The target is the peptidyl-prolyl cis-trans isomerase FKBP42, a eukaryotic protein, and the sequence used here may cover only one of its domains.

Target sequence: MKEKANVAFQENRFDAALEGYQYCADLIQAMGSCTPELVTALQVIRANVVMVLLKQSQYETAALAATMLLDDEEYPLPEDLLVKVLYRRGLASKNMGNIDAALADFKAAVQFSLPTHNVAAEREIALLSKRV

The site spans several helices and their adjoining loops, and mixes hydrophobic, polar and charged side chains. The binder is a 64-residue miniprotein.

Starting binder: MSDSEARRIARVFYIIFVPSRSRRRFSPEVLARLRSLYEDARRNPRRPTREARLFRAFLDERER

Predicted complex (target, then binder):
Amino acid sequence: MKEKANVAFQENRFDAALEGYQYCADLIQAMGSCTPELVTALQVIRANVVMVLLKQSQYETAALAATMLLDDEEYPLPEDLLVKVLYRRGLASKNMGNIDAALADFKAAVQFSLPTHNVAAEREIALLSKRV
Amino acid sequence: MSDSEARRIARVFYIIFVPSRSRRRFSPEVLARLRSLYEDARRNPRRPTREARLFRAFLDERER
């Protein structure tokens, strides 16, 4: 049905995007050490790949990838990316049934968003806090 | 699994885990889990791509 055609189209878009991301990653890997701008570009690419993994239902891989990004003390994520990666790991954990881990990540995303209202993360917290 | 699907999975693992930053080490448990997830996601090891070889080399290096 139409959903199958949409999935095939999205898969083709994902493959093209991943090819471009890989080209950037290859350049960064070949340089050995990176300027802050290249590190930021790589971290943006990786954050986008976490989203691709979520869309493909690769939840454990997405959570591991997100954890790698969040735990990098040498190249910490900018706050904007930090919030996105926390939210995405929360989604991955939720879909794996790890509710406590998901809540922790969504709450952290809300905290790092302040004073901005993180509507998406607050909605997820409300949904997971429902009885039953 | 198709060859294009296998290439996509190898690219994802390469992008996420391989381009080096620090020489941080993952725990042996995390590395073992990553290797398991990679092999499960591929399902067709008979046609290793460049990306798959690079990711396996990365895992081997981190495990020593």
């Amino acid at each position: 049905m139409k959903e199958k055609a949409n999935v095939a189209f999205q898969e083709n878009r994902f493959d093209a995007a991943l090819e471009g991301y890989q080209y950037c990653a290859d350049l960064i890997q070949a340089m050995g050490s990176c300027t802050p701008e290249l590190v930021t570009a790589l971290q943006v690419i990786r954050a986008n790949v976490v989203m691709v993994l979520l869309k493909q239902s690769q939840y454990e891989t997405a959570a591991l990838a997100a954890t790698m990004l969040l735990d990098d003390e040498e190249y910490p994520l900018p706050e904007d990316l930090l919030v996105k990666v926390l939210y995405r790991r929360g989604l991955a954990s939720k879909n794996m049934g790890n509710i406590d881990a998901a809540l922790a990540d969504f709450k952290a995303a809300v905290q790092f968003s302040l004073p901005t209202h993180n509507v998406a993360a607050e909605r997820e917290i409300a949904l997971l806090s429902k009885r039953v | 699994m198709s060859d294009s699907e296998a290439r996509r999975i190898a690219r994802v693992f390469y992008i996420i885990f391989v381009p080096s930053r620090s020489r941080r080490r993952f725990s042996p448990e995390v590395l073992a889990r990553l290797r398991s997830l990679y092999e499960d996601a591929r399902r067709n090891p008979r046609r290793p791509t460049r990306e798959a070889r690079l990711f396996r080399a990365f895992l081997d290096e981190r495990e020593r």

All structures and outcomes here are computed rather than measured, with each effect obtained by comparing how predicted interfaces score. The starting design has no reliable predicted placement on the target. Each new design is made from the best design so far and compared with it.

## Design 1: I16L

What happens when I16L exchanges one hydrophobic isomer for another in the binder's first helix?

Predicted affinity rises, making this the best design so far. The binder now has a defined pose, in which Leu16 packs against the target's Arg46, Val49 and Ala65 while its backbone hydrogen-bonds to Arg46. Leucine branches farther from the backbone than isoleucine, which probably suits both the helix and this patch.

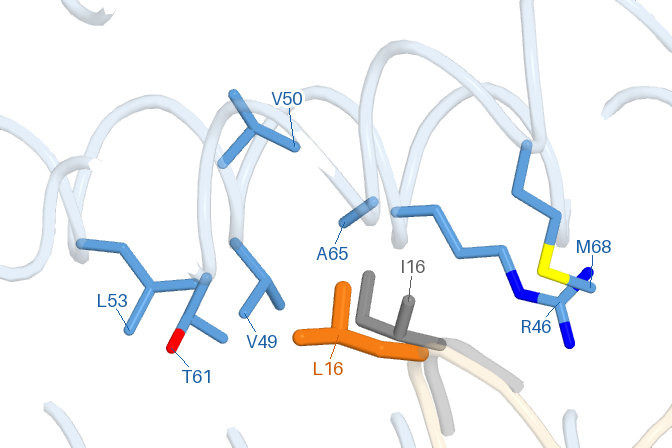
I16L near the target's Arg46, Val49 and Ala65, with the old side chain gray, the new one orange and target residues blue. These views use one predicted model apiece and draw its polar contacts as dashes; the text counts only contacts that most of the models share.

## Design 2: S22A

How does S22A, which removes a hydroxyl from the binder's loop, compare?

Predicted affinity is essentially unchanged, and the swap is not kept. Ser22 only grazes the target's Asp72, Glu74 and Tyr75, and alanine grazes just Glu74. A few contacts shift elsewhere, but the hydroxyl seems to contribute little at this stage.

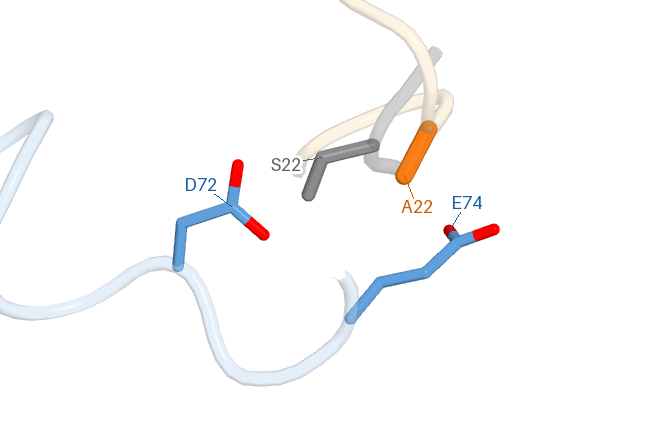
S22A beside the target's Asp72 and Glu74.

## Design 3: V30I and S36R

What follows from making V30I and S36R together in the second helix?

The pair is computed to be favorable, and both swaps carry forward. Ser36 has no consistent partner, whereas Arg36 forms a salt bridge with the target's Glu60. Ile30, like valine, brushes the target's Leu64, and it also just reaches Met68. The new charge pair is a plausible source of the gain, but neither swap is tested alone, and loop contacts change too.

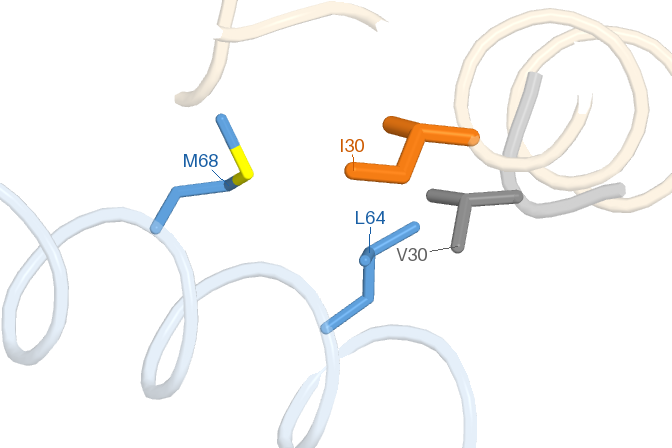
V30I beside the target's Leu64 and Met68.

## Design 4: Y14V and R36G

How does the binder fare with Y14V in the first helix and R36G in the second?

It scores far below the best design so far, and both swaps are dropped. Tyr14 had packed on the target's Gln22 and Ala25 and hydrogen-bonded to Asp26, while Arg36 paired with Glu60. Neither replacement can supply those polar bonds, and the binder no longer has a dependable pose. Either loss could be responsible.

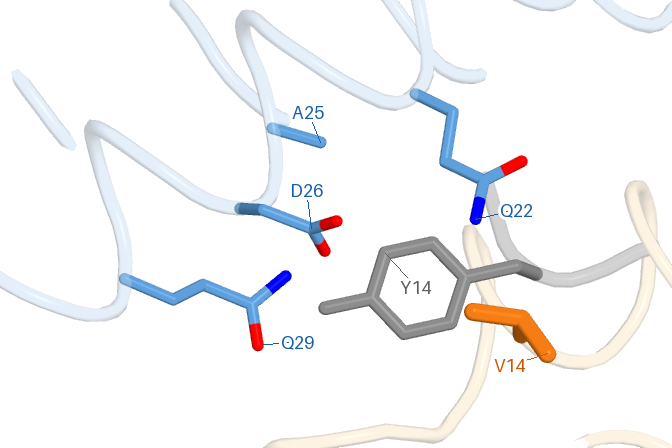
Y14V with the target's Gln22, Ala25, Asp26 and Gln29.

## Design 5: L37F

What does L37F, an aromatic swap in the second helix, do?

Predicted affinity falls sharply, so leucine stays. Leu37 rests against the target's Glu60, and phenylalanine touches both Glu60 and Leu64. However, the binder's Phe17 loses its packing on Leu64 and Ala65. The larger ring may gain its own contact by displacing a more useful one.

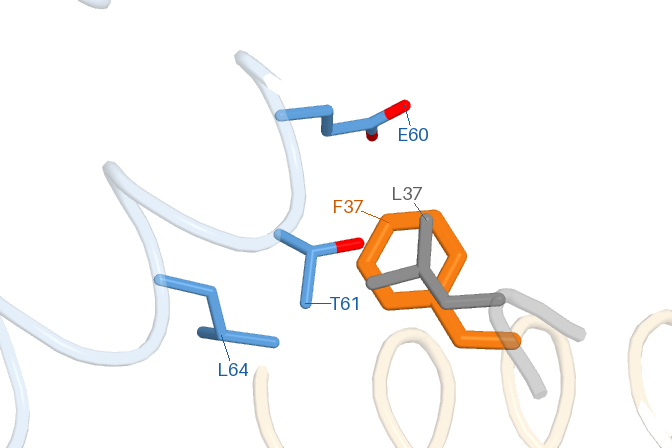
L37F near the target's Glu60, Thr61 and Leu64.

## Design 6: Y14P

What is the effect of Y14P in the first helix?

This swap is expected to reduce affinity greatly and is discarded. No reliable pose remains. Proline cannot reproduce tyrosine's packing or its hydrogen bond to the target's Asp26, and it lacks the backbone NH that a helix uses, so the damage may involve both contacts and fold.

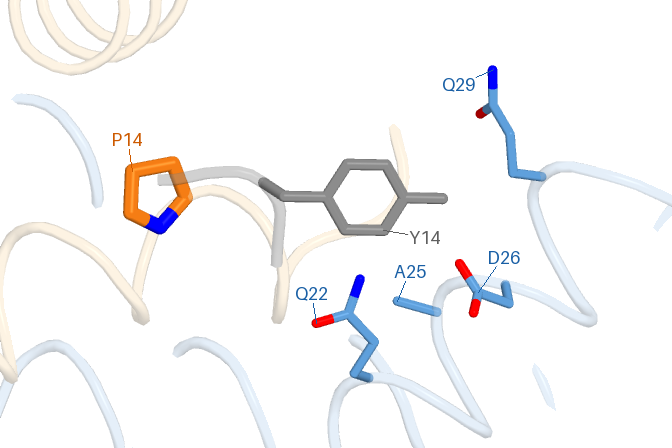
Y14P overlaid on the earlier pose, near the target's Gln22, Ala25 and Asp26.

## Design 7: R8D, R11Q, F17Y and I30V

Where do R8D, R11Q and F17Y in the first helix, plus I30V in the second, leave the binder?

Predicted affinity is much lower, and none is kept. Arg8 and Arg11 had formed salt bridges with the target's Asp15 and Glu19, respectively, and the swaps reverse one charge and remove the other. Tyr17 brings a hydroxyl to where phenylalanine packed on the target's nonpolar Leu64, Ala65 and Met68, while Val30 trims a marginal contact. The pose becomes uncertain, and the blame cannot be divided.

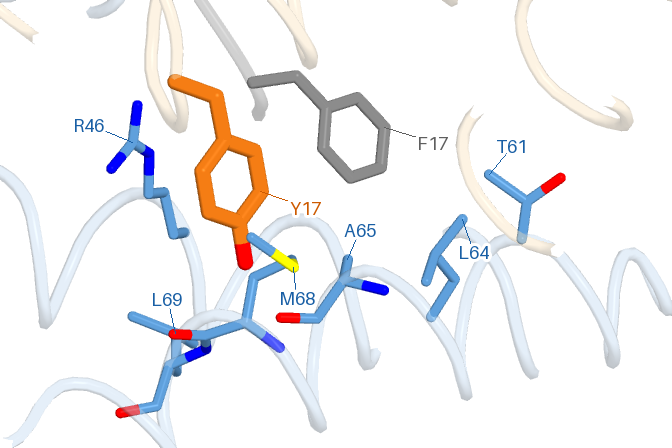
F17Y overlaid on the earlier pose, among the target's Leu64, Ala65 and Met68.

## Design 8: L16A

How does shortening a first-helix side chain with L16A turn out?

The swap is computed to be strongly unfavorable, and Leu16 remains. Alanine could still offer a backbone hydrogen bond to the target's Arg46, but its methyl group can hardly cover Arg46, Val49 and Ala65 as leucine does. Since neither alanine nor isoleucine yields a settled pose, both reach and shape appear to matter here.

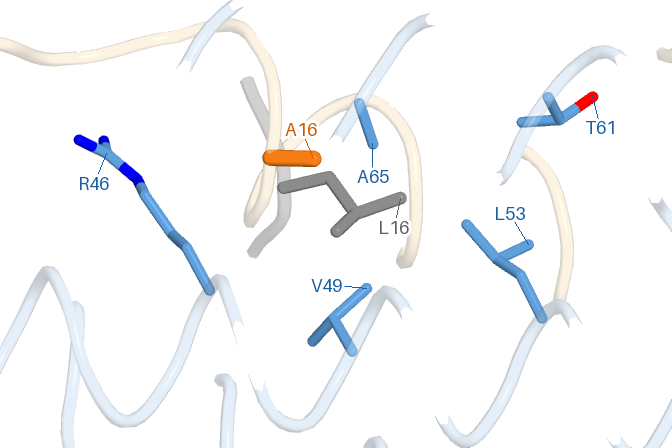
L16A with the target's Arg46, Val49 and Ala65.

## Design 9: Y14H and R25Y

What comes of pairing Y14H in the first helix with R25Y in the loop?

Predicted affinity drops steeply, and the pair is set aside. Histidine is aromatic and polar but shorter than tyrosine, so it may miss the target's Asp26. Arg25 had packed on the target's Met68 and Asp72 and hydrogen-bonded to the Met68 backbone. With no trustworthy pose, the two effects cannot be separated.

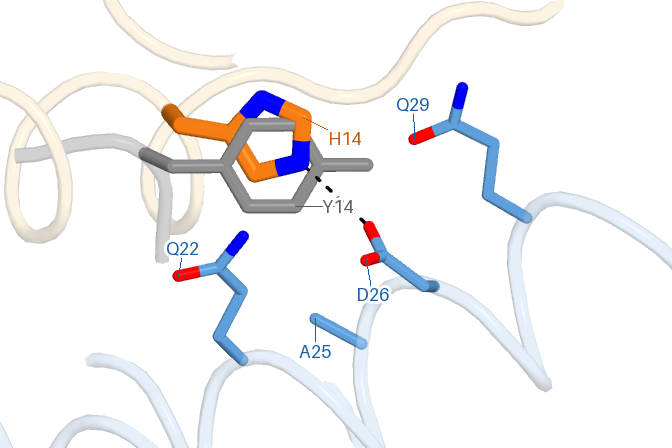
Y14H near the target's Gln22, Ala25 and Asp26.

## Design 10: I15E, L16I, R21Y and R25L

What if I15E and L16I in the first helix accompany R21Y and R25L in the loop?

The result scores well below the best design so far and is not pursued. The model finds no convincing placement. Glu15 puts a charge where isoleucine packed on the target's Tyr21 and Gln22, and Ile16 undoes the earlier gain from leucine. The loop also gives up the arginines that hydrogen-bonded to the target's Tyr75 and Met68 backbone. Any of these could contribute.

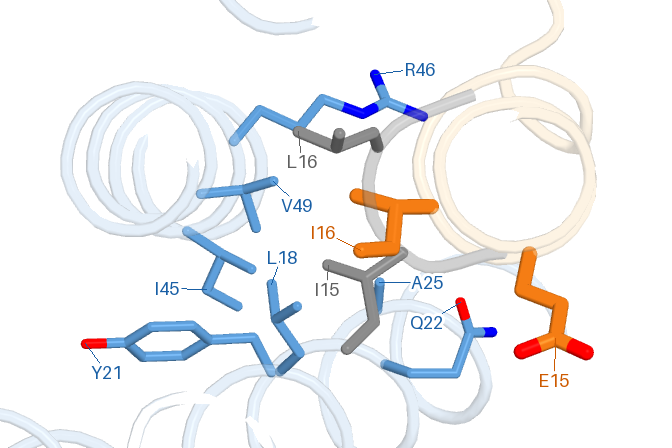
L16I and I15E near the target's Tyr21, Gln22, Arg46 and Val49.

## Design 11: S4R, I9L, F26V and R43A

How do S4R and I9L in the first helix work out alongside F26V and R43A in the loops?

Together they are expected to enhance affinity, and all four enter the best design so far. Ser4 had no lasting contact, but Arg4 hydrogen-bonds to the target's Asn12 and forms a salt bridge with Asp15. Val26 packs on the target's Met68 as phenylalanine did, and positions 9 and 43 make no regular contact before or after. The binder's Arg21 trades its hydrogen bond to Tyr75 for one to the Met31 backbone. Arg4 offers the simplest explanation, though it is never isolated.

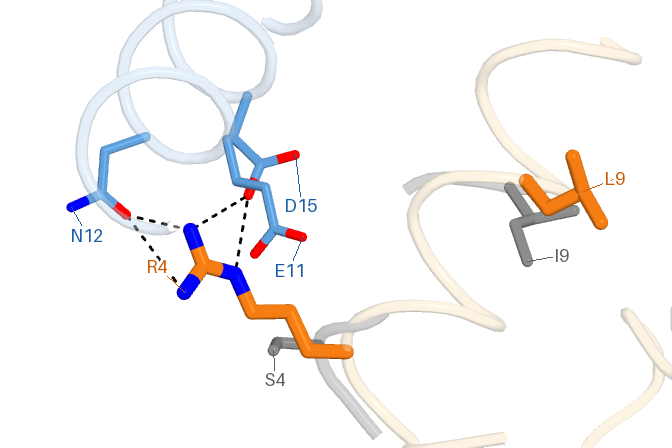
S4R and I9L, with the target's Glu11, Asn12 and Asp15.

## Design 12: L37F

What does L37F do in this updated binder?

Predicted affinity is far lower, so Leu37 is retained. In place of leucine's packing on the target's Glu60, there is now no well-defined pose at all. Two backgrounds thus suggest that the ring fits poorly here.

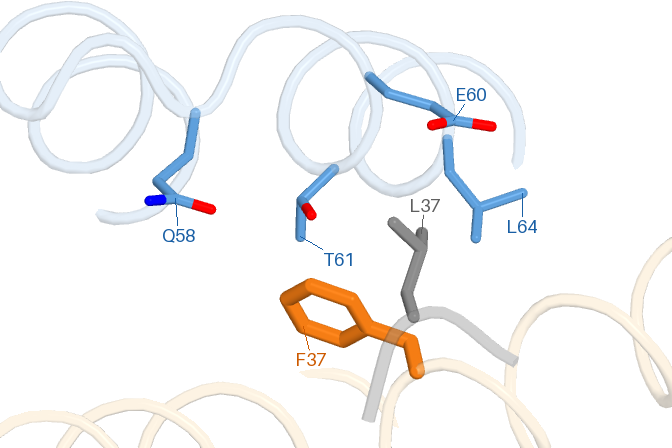
L37F beside the target's Gln58, Glu60, Thr61 and Leu64.

## Design 13: V12A and L37F

What changes when V12A in the first helix joins L37F?

The combination is computed to be highly unfavorable and is dropped. Val12 packs on the target's Phe14 and Leu18, whereas Ala12 only skims Val49 and Leu53, suggesting that the binder has shifted. Phe37 merely brushes the target's Thr61, and the binder's Phe17 again leaves Leu64 and Ala65. Because L37F is costly alone, the share due to V12A is unknown.

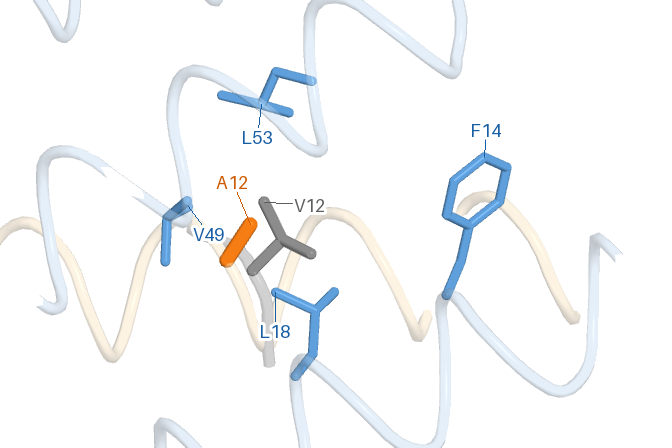
V12A with the target's Phe14, Leu18, Val49 and Leu53.

## Design 14: R11F

How does R11F, trading a charge for a ring in the first helix, perform?

Predicted affinity falls a long way, and arginine stays. Arg11 lies against the target's Leu18 and Gln22 and hydrogen-bonds to Gln22. Phenylalanine offers a nonpolar surface but no polar tip or charge, which may be why no stable placement emerges.

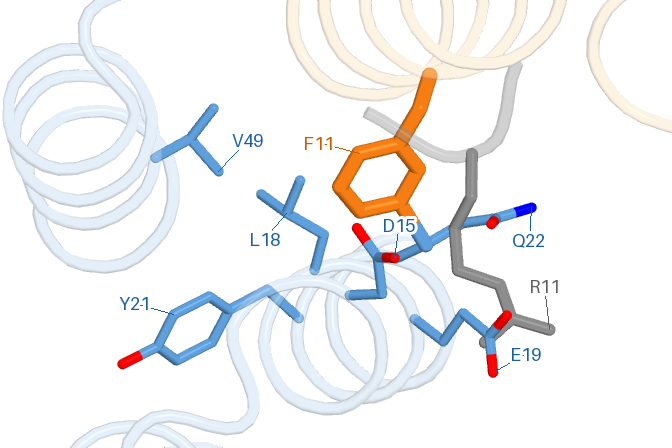
R11F near the target's Leu18, Glu19 and Gln22.

## Design 15: L37F and E51P

What results from L37F together with E51P in the third helix?

This design scores far below the best design so far, and neither swap survives. Glu51 packs on and hydrogen-bonds to the target's Gln22, which proline hardly reaches, and proline may also distort the helix. Phe37 contacts the target's Glu60 and Leu64 while the binder's Phe17 loses Leu64. That echoes L37F alone, leaving the cost of E51P uncertain.

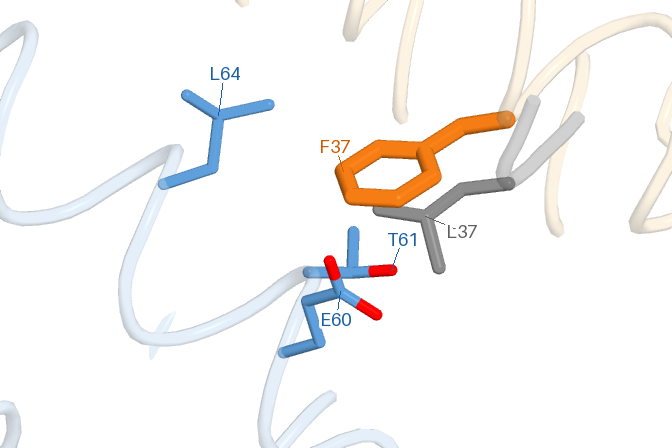
L37F with the target's Glu60, Thr61 and Leu64.

## Design 16: R8E, V12A, R24G and E51P

How do R8E and V12A in the first helix combine with R24G in the loop and E51P in the third helix?

They are expected to reduce affinity severely, and all are discarded. Arg8 had formed salt bridges with the target's Glu11 and Asp15, which would likely repel glutamate. The other swaps remove side chains that packed on the target's Phe14 and Leu18 (Val12), Asp71 (Arg24) and Gln22 (Glu51). The pose is unresolved, and no single cause can be assigned.

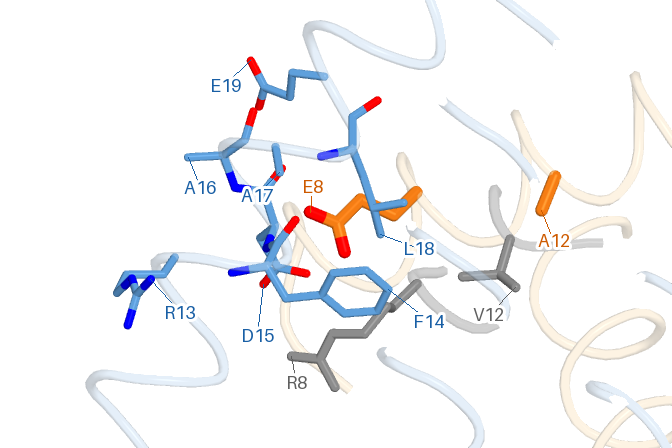
R8E and V12A overlaid on the earlier pose, near the target's Phe14, Asp15 and Leu18.

## Design 17: R11Y

What about R11Y, which puts a hydroxyl-bearing ring in the first helix?

Predicted affinity is much lower, so Arg11 is kept. Tyrosine could in principle hydrogen-bond to the target's Gln22, yet like phenylalanine it gives no credible pose. This position probably depends on arginine's flexible reach or on its positive charge near the target's Glu19.

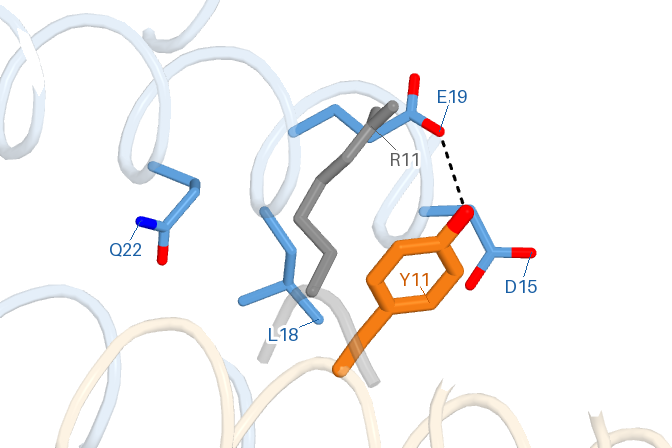
R11Y among the target's Asp15, Leu18, Glu19 and Gln22.

## Design 18: S22A, R24L, R33K and L37I

What do S22A and R24L in the loop do together with R33K and L37I in the second helix?

The set is computed to be very unfavorable and is not adopted. Ser22, which by now hydrogen-bonds to the target's Asp72, gives way to an alanine lying against Val39 and Tyr75. Leu24 packs on the target's Met68 and Leu69 instead of bonding to the Asp71 backbone. Lys33 lacks arginine's salt bridge to the target's Glu60, although Ile37 still packs there. The binder's Phe17 also loses Leu64 and Ala65, suggesting a wider rearrangement that cannot be pinned on one swap.

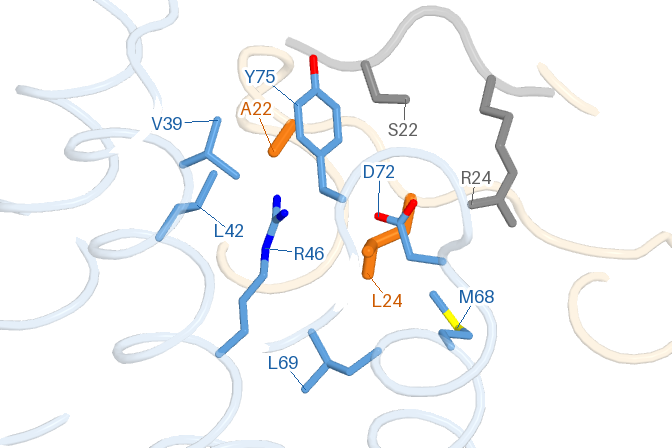
R24L and S22A near the target's Val39, Met68, Leu69, Asp72 and Tyr75, with the old binder overlaid on the new pose.

## The resulting binder

Design 11 is the best overall, carrying S4R, I9L, I16L, F26V, V30I, S36R and R43A. Its predicted affinity is far higher than that of the start, and its interface is modelled with confidence.

Final binder: MSDREARRLARVFYILFVPSRSRRRVSPEILARLRRLYEDARANPRRPTREARLFRAFLDERER

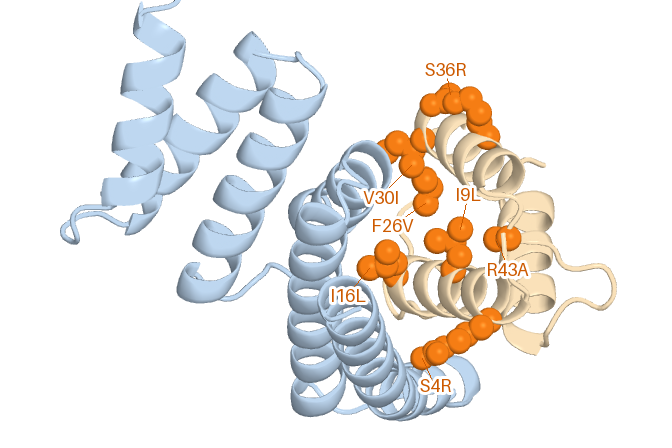
The final complex, with the target pale blue, the binder pale orange and side chains that differ from the start shown as orange spheres.

## What this target wants

The predictions favor a first helix with a well-fitted hydrophobic core. The clearest case is Leu16 against the target's Arg46, Val49 and Ala65, preferred over isoleucine and alanine. Binder residues Val12, Ile15 and Phe17 extend the packing, while Tyr14 adds a hydrogen bond to the target's Asp26.

Around this core, they favor arginines: binder positions 4 and 8 by the target's Asp15, position 11 by Gln22, and positions 33 and 36 by Glu60. The binder's loop adds hydrogen bonds, many involving backbone atoms. Apart from Arg11, support for these preferences comes from modelled contacts and combined swaps.

The predictions argue against phenylalanine or tyrosine at binder position 11, proline at 14 and phenylalanine at 37, and less directly against acidic residues at 8. An added contact is no guarantee of improvement: every design here that keeps a pose but pulls the binder's Phe17 off the target's Leu64 has much lower predicted affinity.